# Substitutions in a minibinder against RlmH

The target is the 23S rRNA (pseudouridine(1915)-N(3))-methyltransferase RlmH from Proteiniclasticum.

Target sequence: MLSIMIVTPKTALPSYYESASKEYIKRLKRYCTLSLQSYDDSISLENLLSGYYTIQVSTKGLPKDSVEFSQHLQELSLGGSSKIALLLDVPFDSDDSLSLSSLSLSPELSFVCMLEQLYRAFRIWNHEPYHK

Starting binder: MSKREELLKELERLAERVAENSDEESAKILKSLVNGFKDFIKSSDDEEEIIRPIRELIIFLRLYLGLIRDEEDEDDDQ

All structures and outcomes here are computed predictions, and no binding has been measured.

## Round 1: D23E and S32A

D23E and S32A on the target: a probable wash in predicted binding. The binder's longer E23 keeps the salt bridge to target R123 and the packing on Y130, but leaves P129. Binder position 32 only grazes the target, whether serine or alanine. The starting design remains the parent, the best design so far.

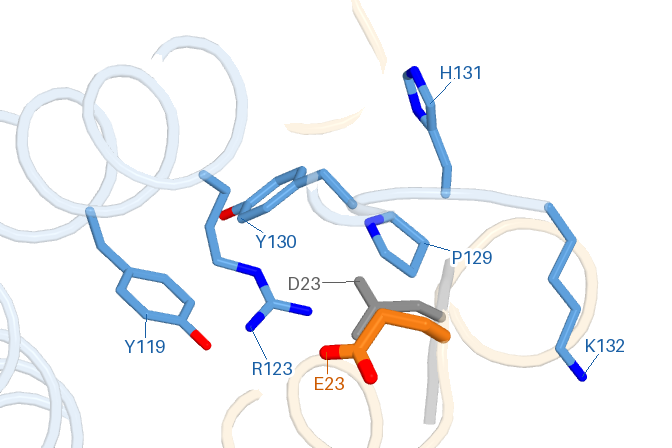
Binder D23E, with the old side chain in gray and the new in orange, beside target R123, P129 and Y130 in blue. Dashes in these pictures mark polar contacts in a single prediction; the discussion ignores those that don't recur across predictions.

## Round 2: E56L, F60S and L63K

The binder carrying E56L, F60S and L63K is predicted to bind more weakly than the parent. In the parent, E56 hydrogen-bonds to target S106, F60 lies against target L109, C113 and E116, and L63 meets target L103. The variant cannot be placed reliably and is dropped. Making two hydrophobic side chains polar is a plausible cause, though no substitution is isolated.

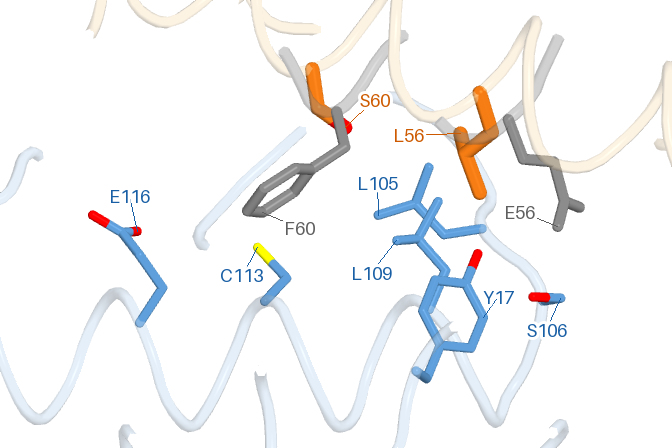
F60S and E56L, overlaid on the parent's pose, near target S106, L109, C113 and E116.

## Round 3: S22D, S26L and L67S

With S22D, S26L and L67S, the binder may well bind less avidly, by prediction. Its D22 gains a salt bridge to target R120, but position 26 trades target Y130 for Y24, and binder E25 loses a backbone hydrogen bond to target R27. Leucine may be too bulky for the place serine fills. The parent stays.

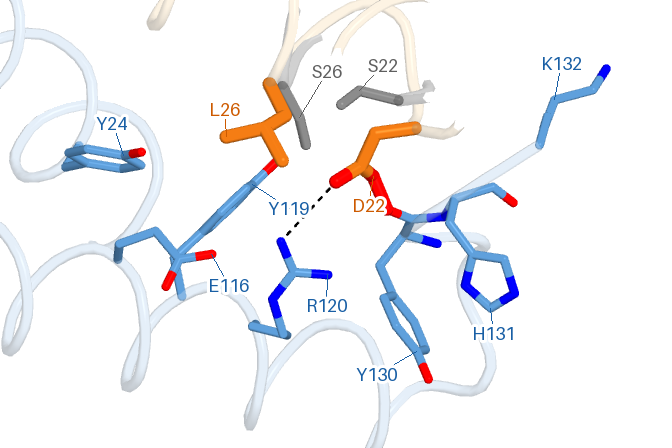
S26L and S22D among target Y24, R120, Y130 and H131.

## Round 4: N21D and E56F

The change is N21D with E56F, and the predicted hold on the target is far looser. The parent's N21 only brushes target H131 and K132, whereas its E56 makes a hydrogen bond that a phenylalanine side chain cannot. That casts suspicion on E56F, but this discarded variant has no dependable pose to confirm it.

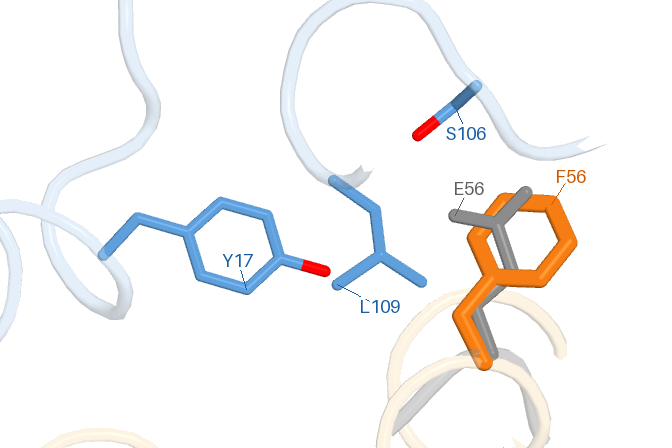
E56F, overlaid on the parent's pose, near target Y17, S106 and L109.

## Round 5: D23A

D23A is a probable wash in the prediction. The binder loses its salt bridge to target R123, yet A23 still rests on target P129 and Y130 and forms a backbone hydrogen bond with the latter. The charge therefore seems dispensable in this loop. The parent is unchanged.

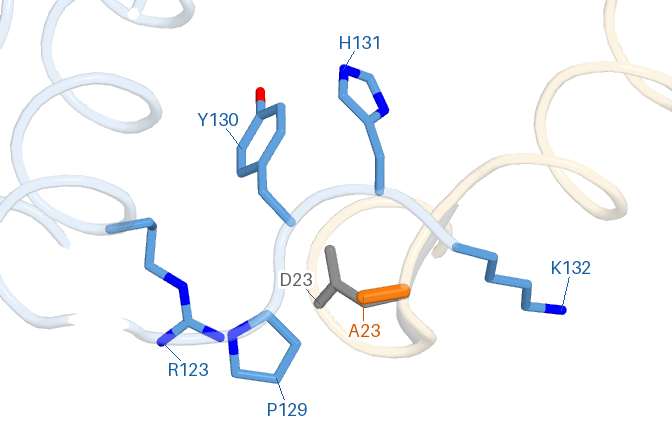
D23A beside target R123, P129 and Y130.

## Round 6: S32I

The S32I binder is predicted to bind more strongly than the parent. Where serine in the binder's second helix hardly reaches the target, isoleucine packs against S19, A20 and E23 of a target helix. The larger, branched hydrocarbon probably buries surface that serine leaves open. S32I is carried forward.

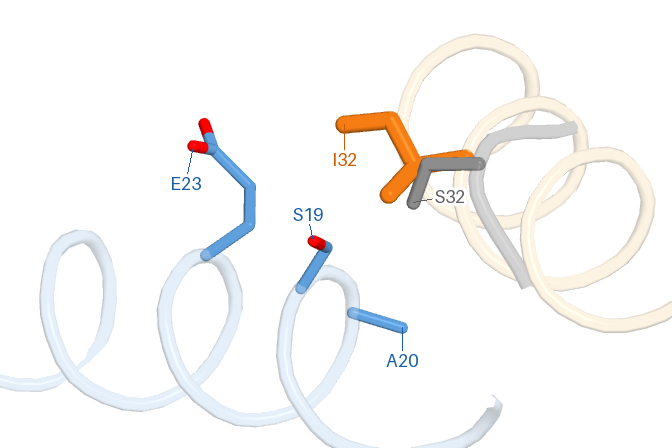
S32I facing target S19, A20 and E23.

## Round 7: E56Q, Y64E and E71H

With E56Q, Y64E and E71H, the binder is expected to bind much as before. Its Q56 stays polar and hydrogen-bonds to the backbone of target S106. Binder E64 replaces aromatic packing with a salt bridge to target R120, but sits near the like-charged target E116, so attraction and repulsion may cancel. Binder H71 makes no lasting contact. None is kept.

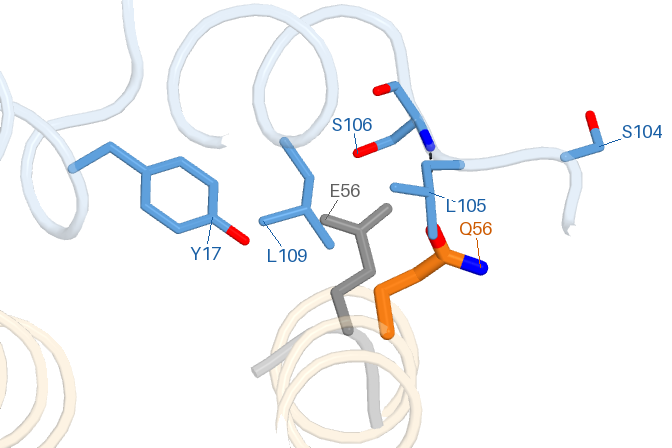
E56Q near target Y17, L105, S106 and L109.

## Round 8: L33A, E71Q and E72Y

The change is L33A, E71Q and E72Y, and the modelled hold is far looser. The parent's L33 packs against target Y17 and A20, while alanine scarcely reaches that helix, and the neighboring binder I32 also loses A20. Binder positions 71 and 72 make little or no contact, so a gap at 33 is the likeliest cause. The parent stays.

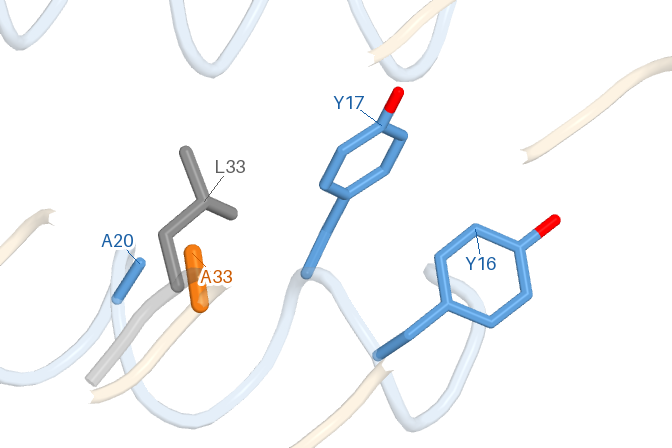
L33A opposite target Y16, Y17 and A20.

## Round 9: L67M

L67M on the target: a probable wash, as computed. The binder's leucine touches target R120, and methionine touches Q117 instead. One hydrophobic side chain seems to serve as well as the other, and the substitution is not kept.

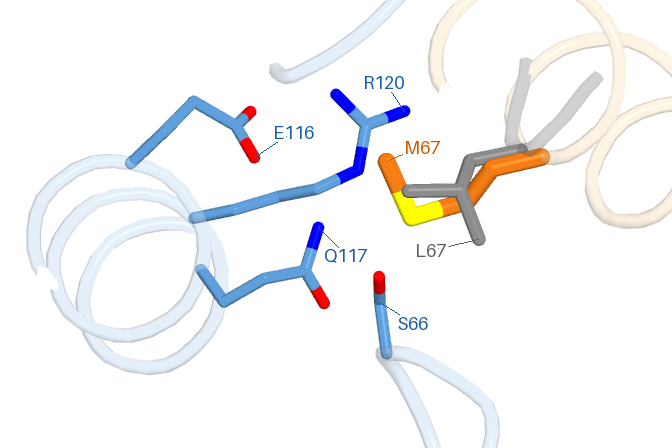
L67M near target Q117 and R120.

## Round 10: F37K

The F37K binder is predicted to bind far more weakly than the parent. The parent's F37 sits against target Y16 and Y17, and with lysine there no reliable pose emerges. A flexible, charged side chain is presumably a poor partner for these aromatic rings. F37 stays.

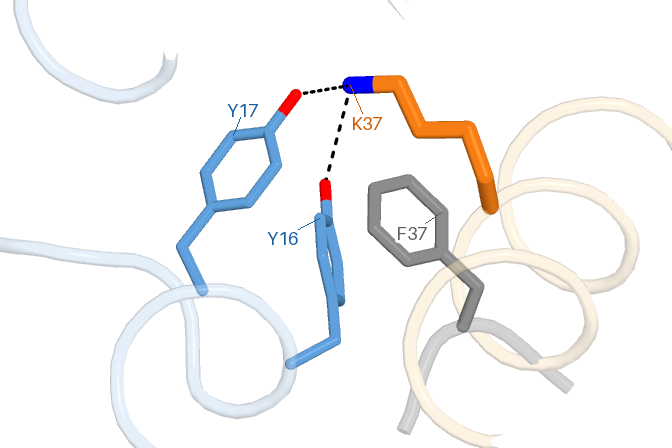
F37K beside target Y16 and Y17.

## Round 11: S22Q and E71L

With S22Q and E71L, the prediction is that the binder may well bind just as before. Its loop position 22 only skims the target near H131 with either side chain, and position 71 remains unengaged. Little changes at the interface, and the parent stands.

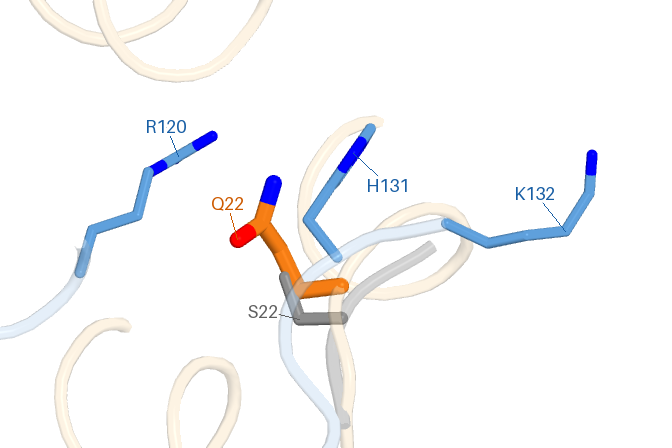
S22Q near target R120, H131 and K132.

## Round 12: N21H and G36N

The change is N21H with G36N, and the predicted hold is neither tighter nor looser. Binder position 21 keeps its hydrogen bond to target K132, which joins backbone to backbone and needs no particular side chain. Binder N36 gains packing on target Y16, perhaps offset by binder E56 losing its hydrogen bond to target Y17. Neither is kept.

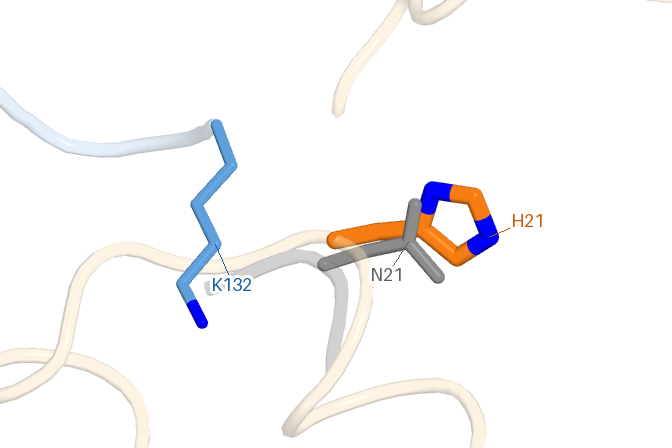
N21H beside target K132.

## Round 13: D23E, E56Y and E72K

D23E, E56Y and E72K on the target: a probable impairment of predicted binding. Binder E23 keeps the salt bridge to target R123 but leaves P129 and Y130. Binder Y56 lies on target L105, S106 and L109 without glutamate's hydrogen bonds, and binder K72 makes no stable contact. Since D23E is tolerated in round 1, E56Y is the stronger suspect. The variant is dropped.

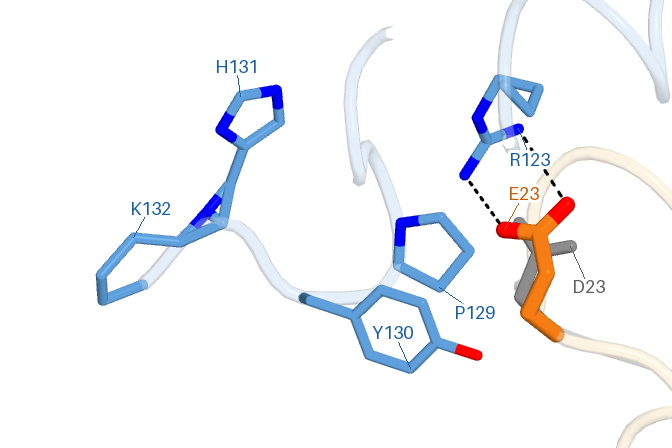
D23E with target R123, P129 and Y130.

## Round 14: P53A and E74F

The binder with P53A and E74F is predicted to bind far more strongly than the parent. Its A53 touches target Y16 as proline does, so that contact explains little, though alanine generally suits a helix better. Binder F74 reaches target L103 from a previously unengaged position. A steadier third helix, new hydrophobic burial or both could be responsible. Both substitutions are carried forward.

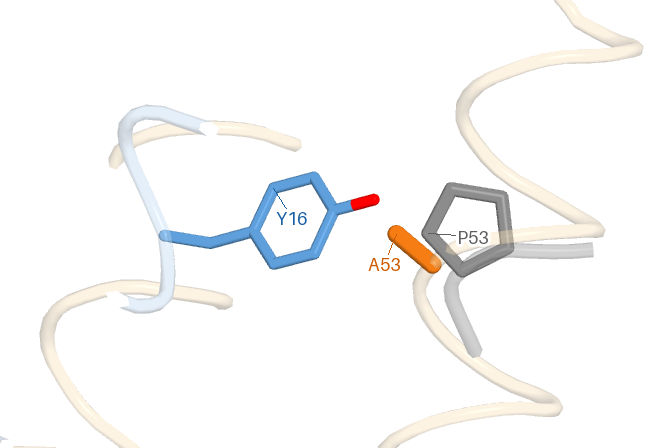
P53A against target Y16.

## Round 15: I29Y, I32L and F60L

With I29Y, I32L and F60L, the binder is expected to bind far less avidly. Its Y29 hydrogen-bonds to target R27 but gives up E23 and Y119. Binder L32 loses target S19, and binder L60 loses target C113 and E116. Packing thins at every substituted site, suggesting that shape matters as well as hydrophobicity. The parent stays.

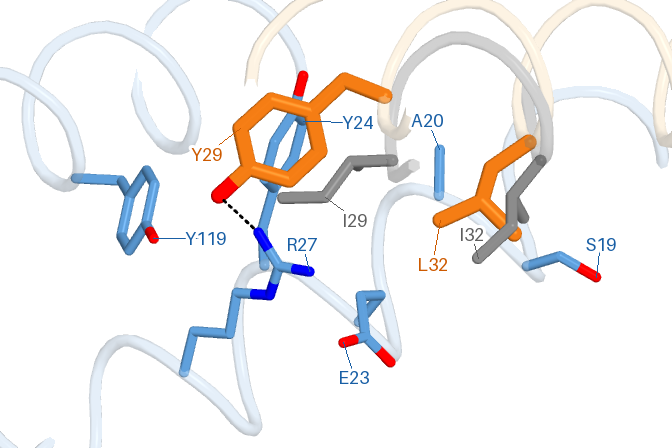
I29Y and I32L along target S19, A20, E23, Y24 and R27.

## Round 16: A19I, G36S and L63M

The change is A19I, G36S and L63M, and the computed hold is tighter. Binder M63 keeps leucine's contacts with target S101 and L105 and adds L100 and C113, perhaps because its unbranched chain reaches farther. Binder S36 settles on target Y16, which glycine only grazes, while binder I19 has no consistent contact. The credit cannot be divided, and all three enter the parent.

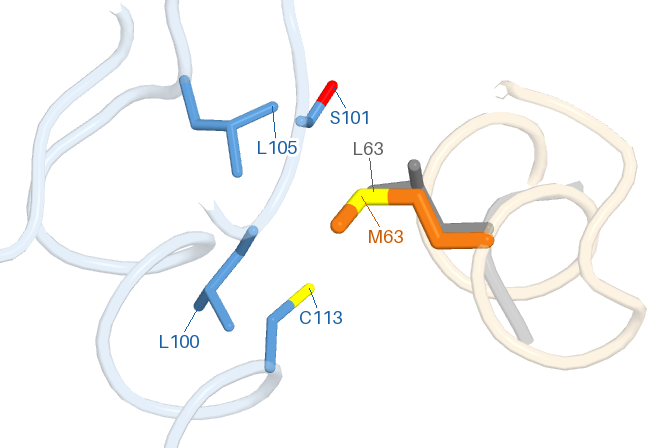
L63M among target L100, S101, L105 and C113.

## Round 17: L67G, D70V and E72K

L67G, D70V and E72K on the target: a probable improvement in modelled binding. None of these positions steadily touches the target in the parent. Now binder V70 meets target D65, binder K72 meets target H131, and the unchanged binder E71 lies against target R120. Removing an acid near D65 may ease repulsion, and the small G67 may let the third helix approach. All three are carried forward.

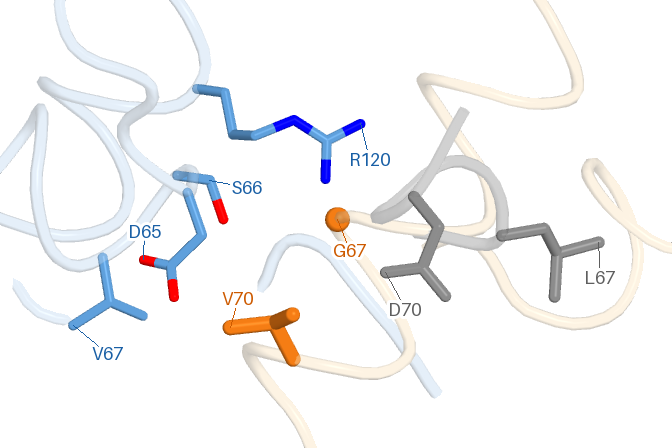
L67G and D70V, with the old binder overlaid on the new pose, near target D65, S66, V67 and R120.

## Round 18: A53M, G67W and I68G

The binder bearing A53M, G67W and I68G is predicted to bind more weakly than the parent. Its M53 still touches target Y16, and its W67 spreads over target C113, E116, Q117 and R120. However, binder positions 68, 23 and 26 lose their packing on target H131, P129 and Y130, respectively. Losses along this target loop may outweigh the tryptophan's gains, and the variant is dropped.

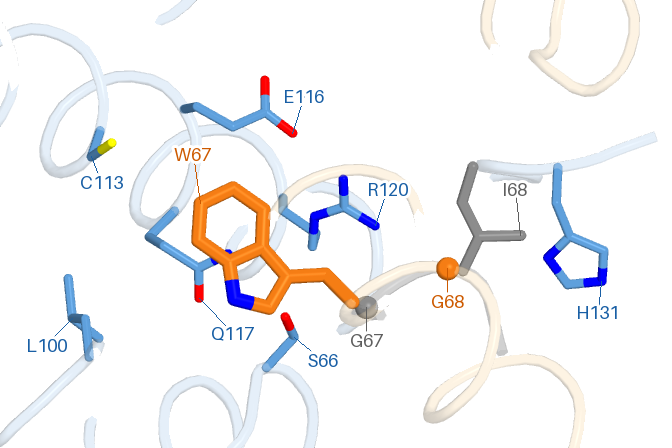
G67W and I68G near target C113, E116, Q117, R120 and H131.

## Round 19: I29M and I59F

With I29M and I59F, the binder may well bind far less avidly, according to the prediction. Its M29 touches the same target residues as isoleucine. Binder F59 leaves target L103 and reaches S101, L105 and C113, while binder F60 loses target L109, and binder D23 and S26 lose a hydrogen bond and packing, respectively, with target Y130. The new ring may shift the binder, but the contacts do not settle the cause. Neither is kept.

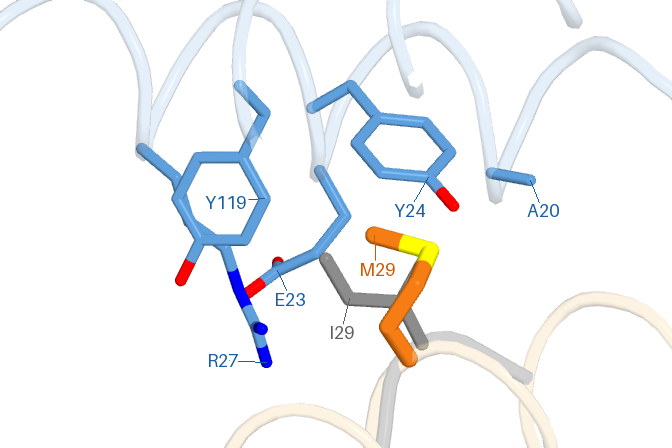
I29M facing target A20, E23, Y24 and R27.

## The final design

The best design overall comes from round 17 and is predicted to bind far more strongly than the start. It carries A19I, S32I, G36S, P53A, L63M, L67G, D70V, E72K and E74F.

Final binder: MSKREELLKELERLAERVIENSDEESAKILKILVNSFKDFIKSSDDEEEIIRAIRELIIFLRMYLGGIRVEKDFDDDQ

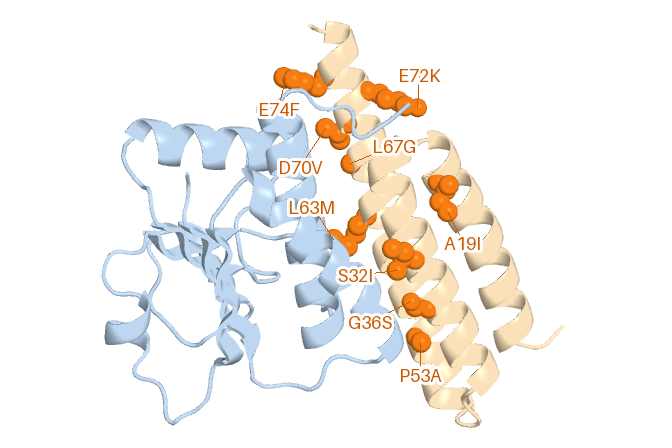
The final complex, with the target in pale blue, the binder in pale orange and the side chains that differ from the start as orange spheres.

## What this target wants from a binder

The predictions favor a hydrophobic face on the binder's second helix, laid along the target helix from Y16 to R27. It uses isoleucines at 29 and 32, leucine at 33, and phenylalanines at 37 and 40. Single substitutions support I32 and F37 directly, while the other preferences are inferred from contacts and grouped changes.

On the binder's third helix, they favor I59, aromatic F60 and flexible M63 against the target patch around L100, L103, L109 and C113. Binder position 56 appears to need a polar side chain, glutamate or glutamine, that can hydrogen-bond at target S106. Binder A53 and F74 are favored as a pair, with F74 finally resting on target V67. Binder G67, V70 and K72 are favored as a group, extending the interface around target D65 and H131. Binder positions 21 to 23 are comparatively tolerant, and even the salt bridge to target R123 seems optional.

The predictions argue against lysine at binder position 37 and, less directly, against shrinking 33, 60 or 68, placing leucine or an aromatic ring at 56, and adding bulk at 26, 29 or 59. They favor adding contacts while preserving the existing fit, particularly along the target's P129 to H131 loop.